Editing a minibinder against ADP-ribosylation factor-like protein 8B

The surface that this binder covered on its target, ADP-ribosylation factor-like protein 8B from Pentapetalae, was a largely hydrophobic strand flanked by helices and loops. The binder, 65 residues long, laid its own first strand alongside it, backbone to backbone. All the structures and binding effects here came from computation, with nothing measured.

Target sequence: MSQPRFRSMWERYCRAVSALVYVVDAADHDNMIVSRNELHDLLNKPSLNGIPLLVLGNKIDKPEALTKQDLTDQMELESITDREVCCFMISCKNSTNIDTVIDWLVKHSKAKN

Starting binder: EKEFDDNIIFIYFYGGNAIFFKAKITENGLELTIVDDDDDDNYYFLSRKRDDKDDKIYKFLLKLQ

Each trial edited the current lead, the best design up to that point, and was compared with it. Edits always refer to binder residues.

Trial 1 paired L61→F with Q65→N and performed about as well in silico as the starting design. L61 had rested against the target's C92, and Q65 against its K59. Neither replacement held a lasting contact, which suggested that this edge of the interface contributed little. The edits were not kept.

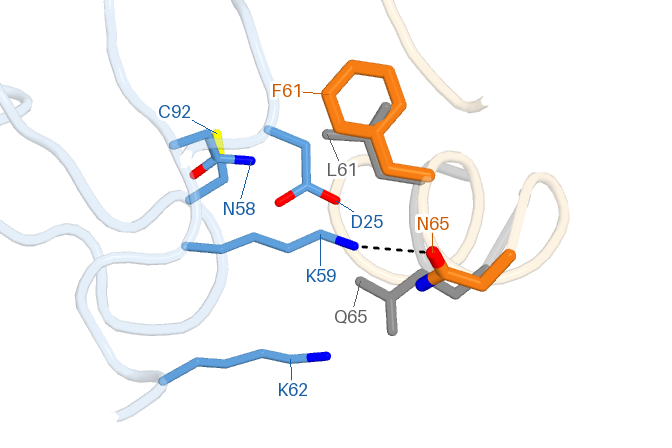
L61→F and Q65→N near the target's K59, K62 and C92, with old side chains in gray, new ones in orange and target residues in blue. Throughout, dashed lines are the polar contacts of just the one model drawn; the text counts only contacts that most of the models share.

In trial 2, L30→F underperformed by a wide margin in silico and was dropped. The leucine, on the binder's third strand, had leaned on the target's L105. With phenylalanine, no reliable complex was predicted. A rigid ring may have been too bulky for the space beside that target helix.

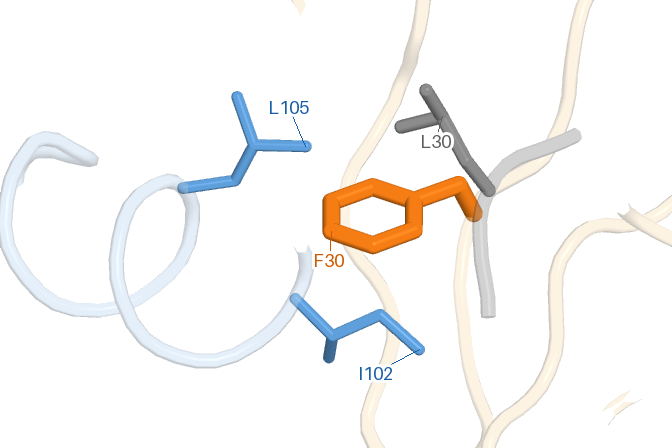
L30→F beside the target's I102 and L105.

Trial 3, D54→K, made no real difference in silico. Neither side chain at this position in the binder's helix consistently reached the target, which probably explained why a charge reversal was tolerated. D54 stayed.

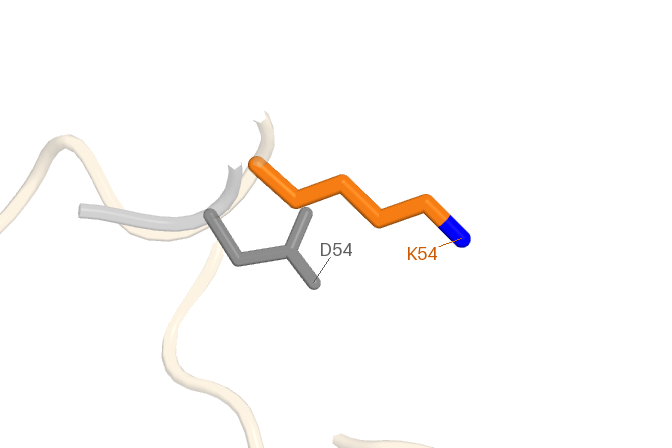
D54→K, with no target residue close enough to be drawn.

V35→I, in trial 4, also came out about level. Valine in this binder loop had touched the target's W10, whereas isoleucine touched its Y13. Trading one aromatic partner for another apparently gained nothing, and V35 remained.

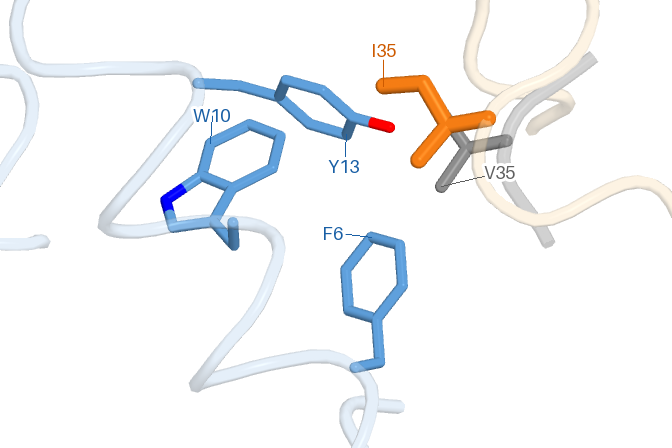
V35→I near the target's F6, W10 and Y13.

Trial 5 combined D6→R, I11→P and V35→I, and it heavily underperformed in silico. D6 had hydrogen-bonded to the target's S18 and S109 and to the backbone of its K110. I11 had paired its backbone with the target's V21 and V23, while its side chain met Y22 and L42. The variant could not be placed with confidence and was discarded. Proline was a natural suspect, since it lacks the amide hydrogen that strand pairing uses, but the edits were not separated.

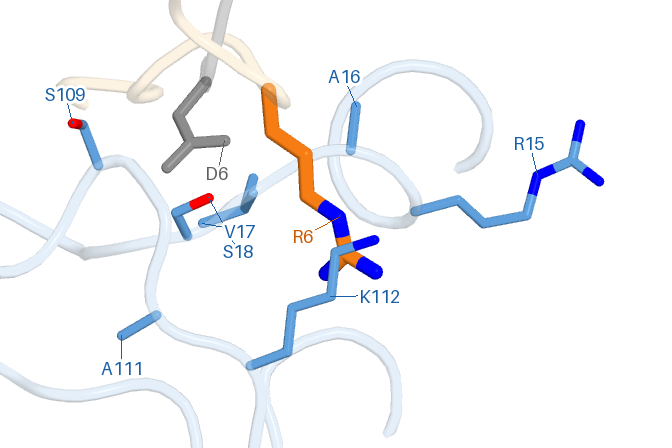
D6→R near the target's S18, S109 and A111.

With just D6→R and I11→P, trial 6 again fell far below the current lead. No dependable binding arrangement emerged, so the isoleucine at binder position 35 had not been needed for the collapse. Either remaining edit could have been responsible, and neither was kept.

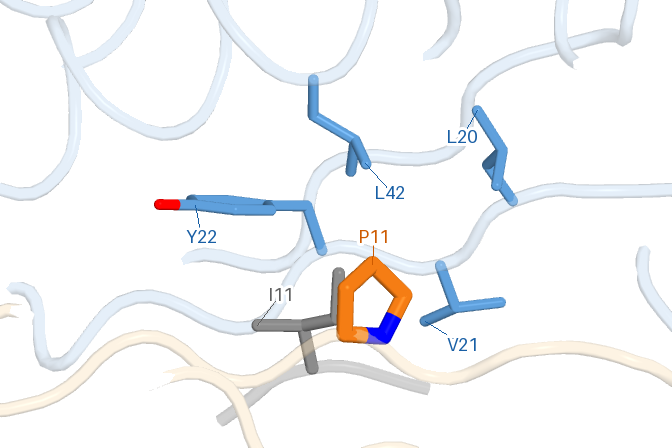
I11→P beside the target's L20, V21, Y22 and L42.

Trial 7 joined V35→I and D54→K and roughly matched the current lead. As before, I35 met the target's Y13 in place of W10, and K54 found no regular partner. Two neutral edits stayed neutral together, and the starting design remained in place.

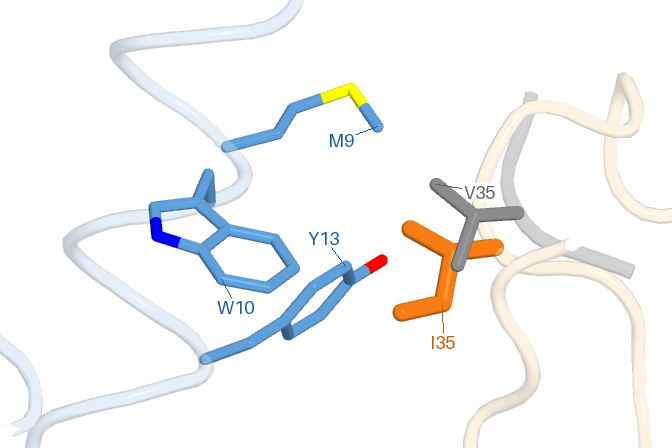
V35→I near the target's M9, W10 and Y13.

In trial 8, D6→R with L61→F underperformed badly in silico. R6 bonded to the target's S18 and K110 through its backbone but lost the aspartate's hold on S109, and F61 left the target's C92. The whole binder moved: its I8 picked up the target's A16, V17 and S18, while its F4 came away from V106 and its N7 lost backbone pairing with A16. Because L61→F had been tolerated in trial 1, the arginine or this particular combination seemed the likelier cause. Both edits were set aside.

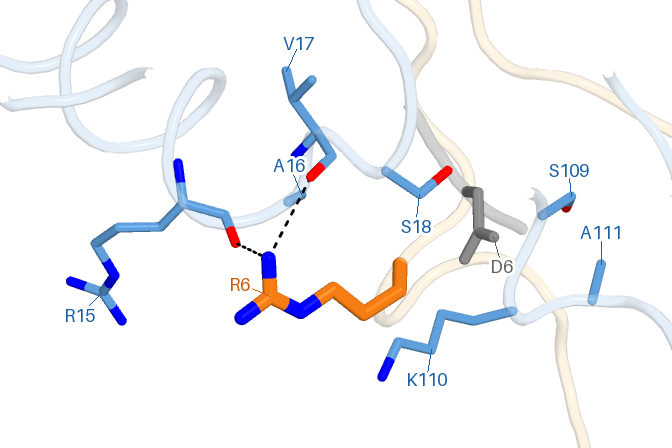
D6→R near the target's V17, S18, S109 and K110.

Trial 9 brought together D6→R, F13→E and Y58→I, and it outperformed the current lead in silico. F13, on the binder's first strand, had lain against the target's Y22, V34, S35 and E38. Glutamate preserved the backbone pairing with V23 and added hydrogen bonds to Y22 and S35, whose hydroxyl groups plausibly suited a carboxylate better than a ring. R6 only grazed the target's S18 and S109, and I58 kept the tyrosine's contact with K93 but not with C92.

Elsewhere, the binder's D36 gained a salt bridge to the target's R5, and its L30 reached I102, although its I11 lost L42. No single edit could take the credit, but arginine at position 6 was evidently acceptable in this company. All three edits were carried forward.

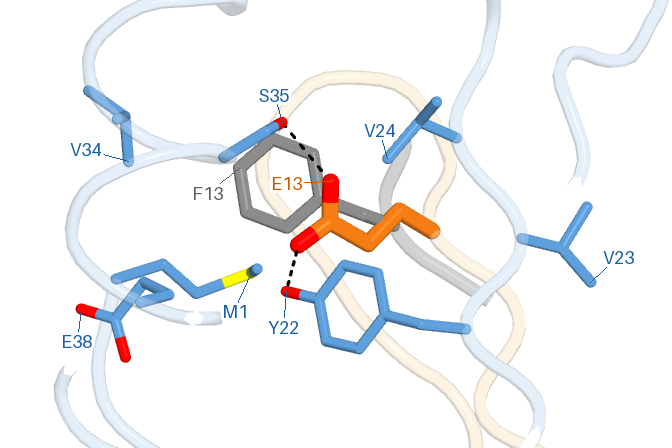
F13→E among the target's Y22, V23, V34, S35 and E38.

N7→D, G15→K and D54→K made up trial 10, which substantially underperformed the new current lead in silico. N7 had paired its backbone with the target's S18. G15 had only skimmed the target's D28 and N31, and D54 its S95. No credible complex was predicted, and the edits were dropped. Given the earlier tolerance for K54, suspicion fell on the new charge in the pairing strand or the loss of a flexible loop glycine.

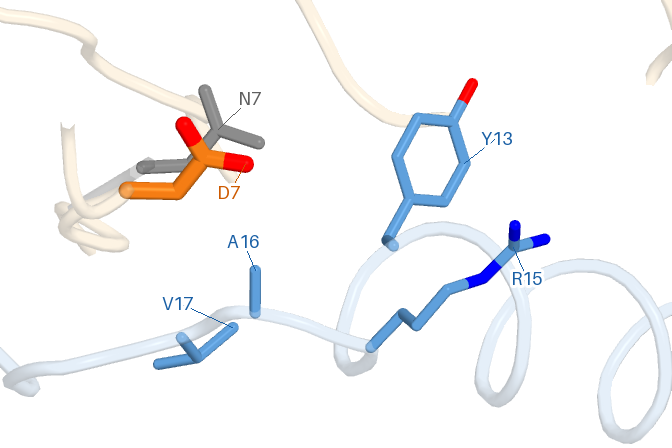
N7→D near the target's Y13, R15, A16 and V17.

Trial 11 tried E1→Q, I11→P and V35→I, and the design fared far worse in silico. E1 had had no settled partner, V35 had touched the target's F6 and Y13, and I11 had sat against its L20 and Y22 while pairing with V21 and V23. The variant had no trustworthy placement and was not kept. This time the collapse came with proline but with no edit at position 6, strengthening the case against proline.

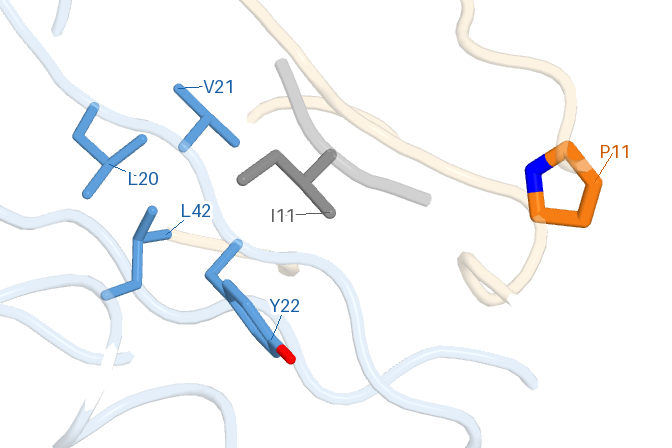
I11→P near the target's L20, V21 and Y22, with the variant laid onto the earlier design's pose.

In trial 12, I11→P, G15→K and Q65→N likewise underperformed severely. G15 had been only just in reach of the target's D28 and N31, and Q65 of its K59, whereas I11 was central to the strand pairing. Again no convincing complex formed in the prediction. Proline could have accounted for this, so the trial said little about the lysine. None of the edits survived.

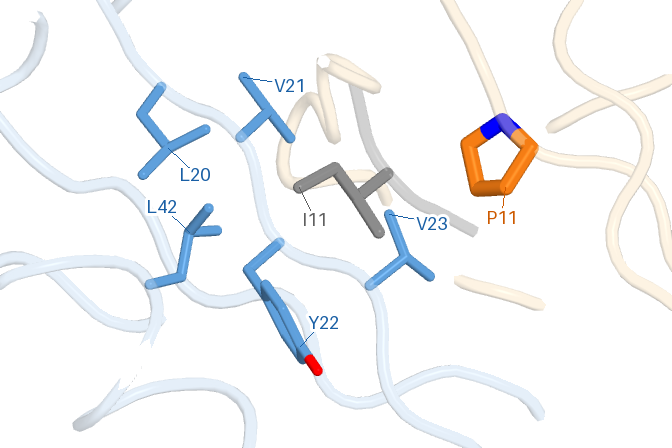
I11→P near the target's V21, Y22 and V23, with the variant superimposed on the earlier design's pose.

The single edit D36→M, in trial 13, underperformed sharply in silico. The aspartate had formed a salt bridge with the target's R5 and touched its M9. Methionine left the binder without a reliable position. Losing the charge may have mattered, but so might a change in the binder's own loop, and the contacts could not tell these apart. D36 was retained.

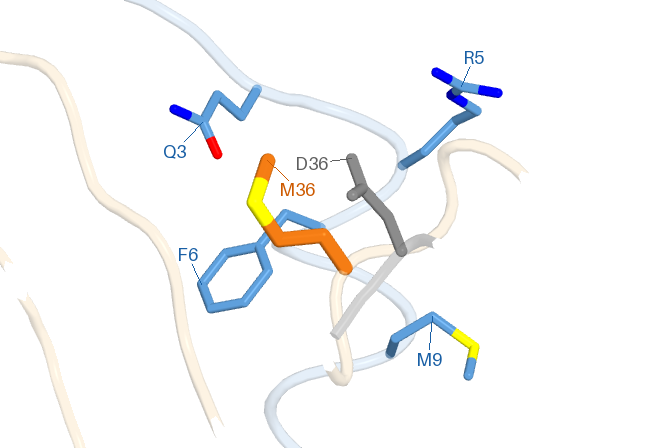
D36→M near the target's Q3, R5, F6 and M9.

Trial 14, F10→I, plainly underperformed the current lead. The phenylalanine had spanned the target's V21 and V23, while isoleucine reached only V21. The binder's I11 swapped the target's L20 for L42, and its R50 and L61 lost S95 and C92, respectively. A broad ring seemed to cover this hydrophobic stretch better than a shorter, branched side chain, and F10 stayed.

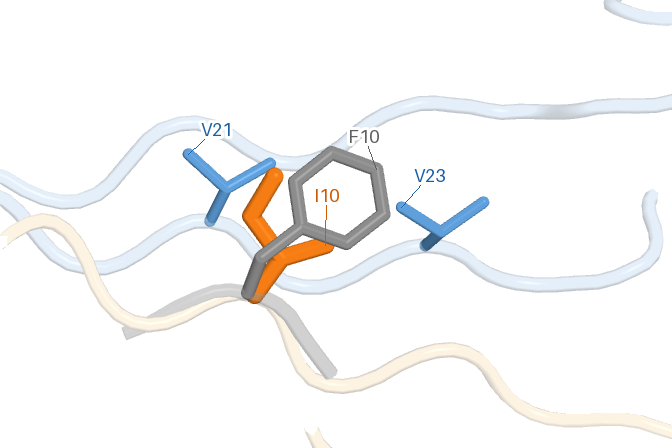
F10→I against the target's V21 and V23.

F20→L, in trial 15, also underperformed in silico. From the binder's second strand, F20 had met both F6 and W10 of the target, but leucine held only F6. The binder's Q65 gained the target's K59, while its I11 lost L20 and its R50 lost S95. The smaller side chain probably could not fill the space by the target's aromatic pair, and the edit was dropped.

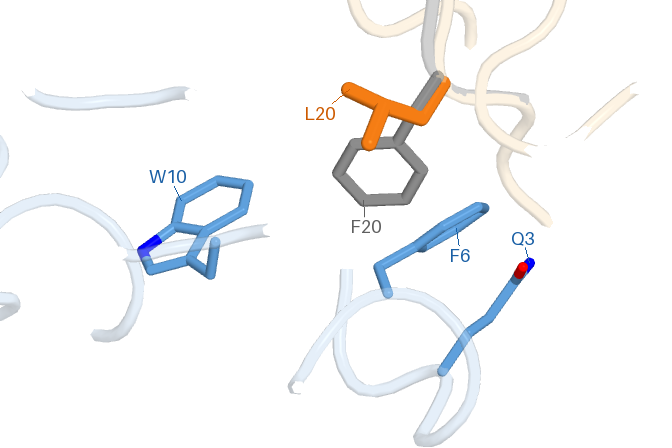
F20→L near the target's Q3, F6 and W10.

Trial 16 made two edits, I9→L and I25→L, which together outperformed the current lead in silico. L9 kept the backbone pairing with the target's A19 and V21 and the contacts with V17 and L20, but gave up Y13. L25 added the target's I102 to L105 and V106, and the binder's R6 settled against S18. Leucine branches farther from the backbone than isoleucine, which may have improved the fit at either site. The gain came despite losses that included the salt bridge from the binder's D36 to the target's R5, so that bridge alone was unlikely to explain trial 13. Both leucines were carried forward.

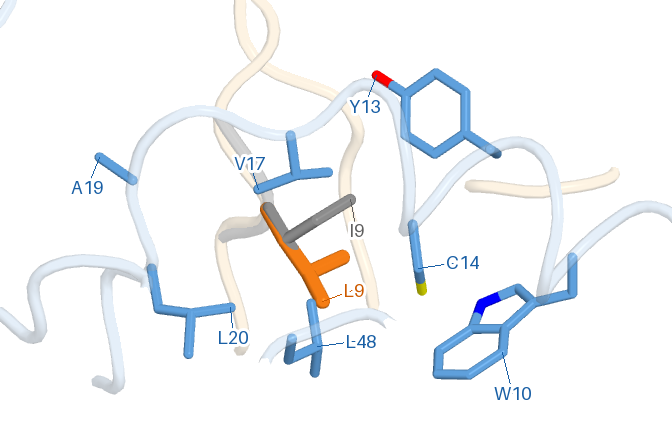
I9→L among the target's W10, Y13, V17, A19 and L20.

In trial 17, I57→L outperformed that two-leucine design in silico and became part of the current lead. Neither residue stayed in touch with the target, so the contacts did not explain the gain. Leucine generally favors helices more than isoleucine does and may have steadied the binder's own.

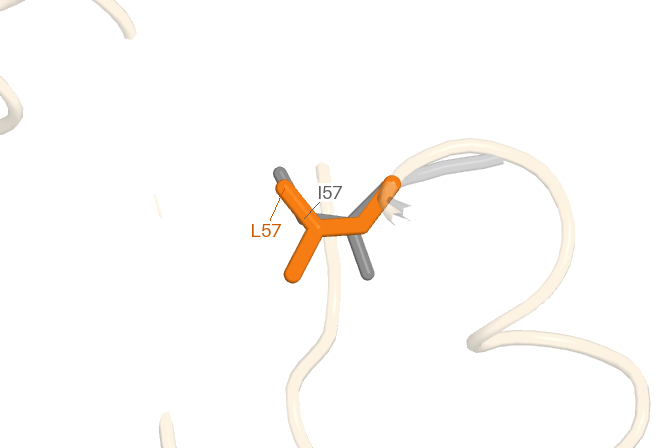
I57→L, with no target residue near enough to be shown.

Trial 18 combined E3→I, D54→K and Q65→N, and it underperformed greatly in silico. E3 had held the target's K112 through both a salt bridge and backbone bonding, and isoleucine kept neither. K54, like D54, had no lasting partner, while N65 lost faint contacts with the target's K59 and K62. The binder settled differently, with its I8 leaving the target's V21, its Y12 losing a hydrogen bond to N58, and its L25 leaving L105. The other edits had been tolerated in the starting design, so E3→I was the likeliest cause, though it was not isolated. All three were discarded.

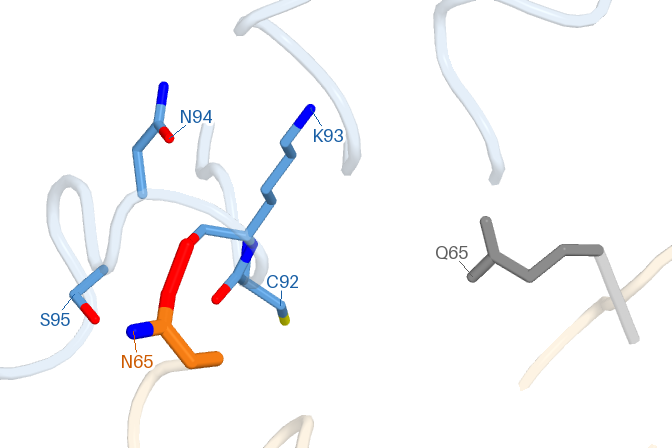
Q65→N near the target's C92, K93, N94 and S95, with the old binder laid onto the new pose.

Trial 19 made I11→P alone, and it underperformed the current lead drastically. I11 had paired with the target's V21 and V23 and touched its Y22, and with proline no reliable complex remained. This edit was therefore enough by itself, in line with every earlier variant that carried it. The likely reason was that proline removed a backbone hydrogen-bond donor and distorted the pairing strand. I11 stayed.

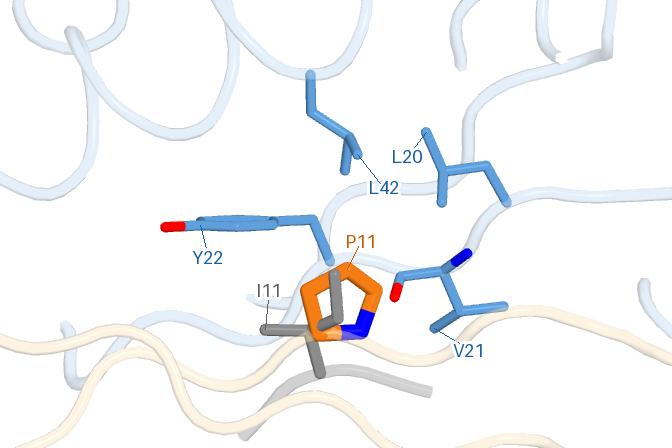
I11→P next to the target's L20, V21, Y22 and L42.

The best design overall was the one from trial 17, carrying D6→R, I9→L, F13→E, I25→L, I57→L and Y58→I. It far outperformed the starting design in silico, and its interface was predicted with confidence.

Final binder: EKEFDRNILFIYEYGGNAIFFKAKLTENGLELTIVDDDDDDNYYFLSRKRDDKDDKLIKFLLKLQ

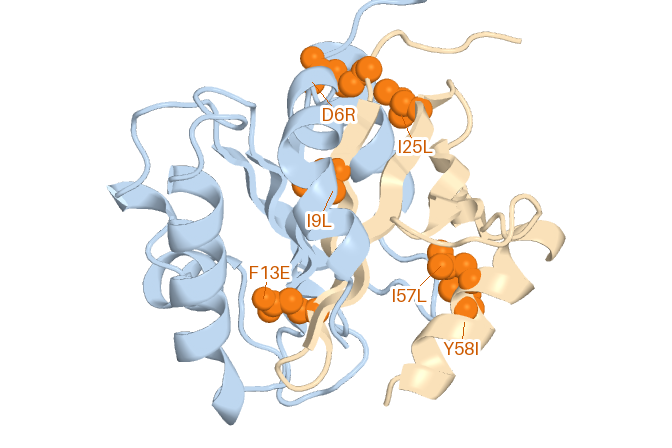
The whole final complex, with the target in pale blue, the binder in pale orange and the side chains that differ from the start as orange spheres.

Above all, the predictions favored an unbroken binder strand from position 7 to 13, paired with the target from S18 to V23, with no proline at 11. They preferred phenylalanine at binder position 10, over the target's V21 and V23, and at 20, against its F6 and W10. Smaller aliphatic residues did worse at both. Beside the target's I102 and L105, by contrast, they favored leucine over phenylalanine at binder position 30. Leucines at 9 and 25 helped as a pair, and leucine at 57 helped without direct contact.

Around this hydrophobic center, the predictions favored keeping aspartate over methionine at binder position 36, near the target's R5. Less certainly, they favored glutamate at 3 for the target's K112 and glutamate at 13 for its Y22 and S35, while the value of arginine at 6 appeared to depend on the accompanying edits. Binder positions 35, 54, 61 and 65 tolerated the tested edits in the starting design, but offered no predicted gain in binding.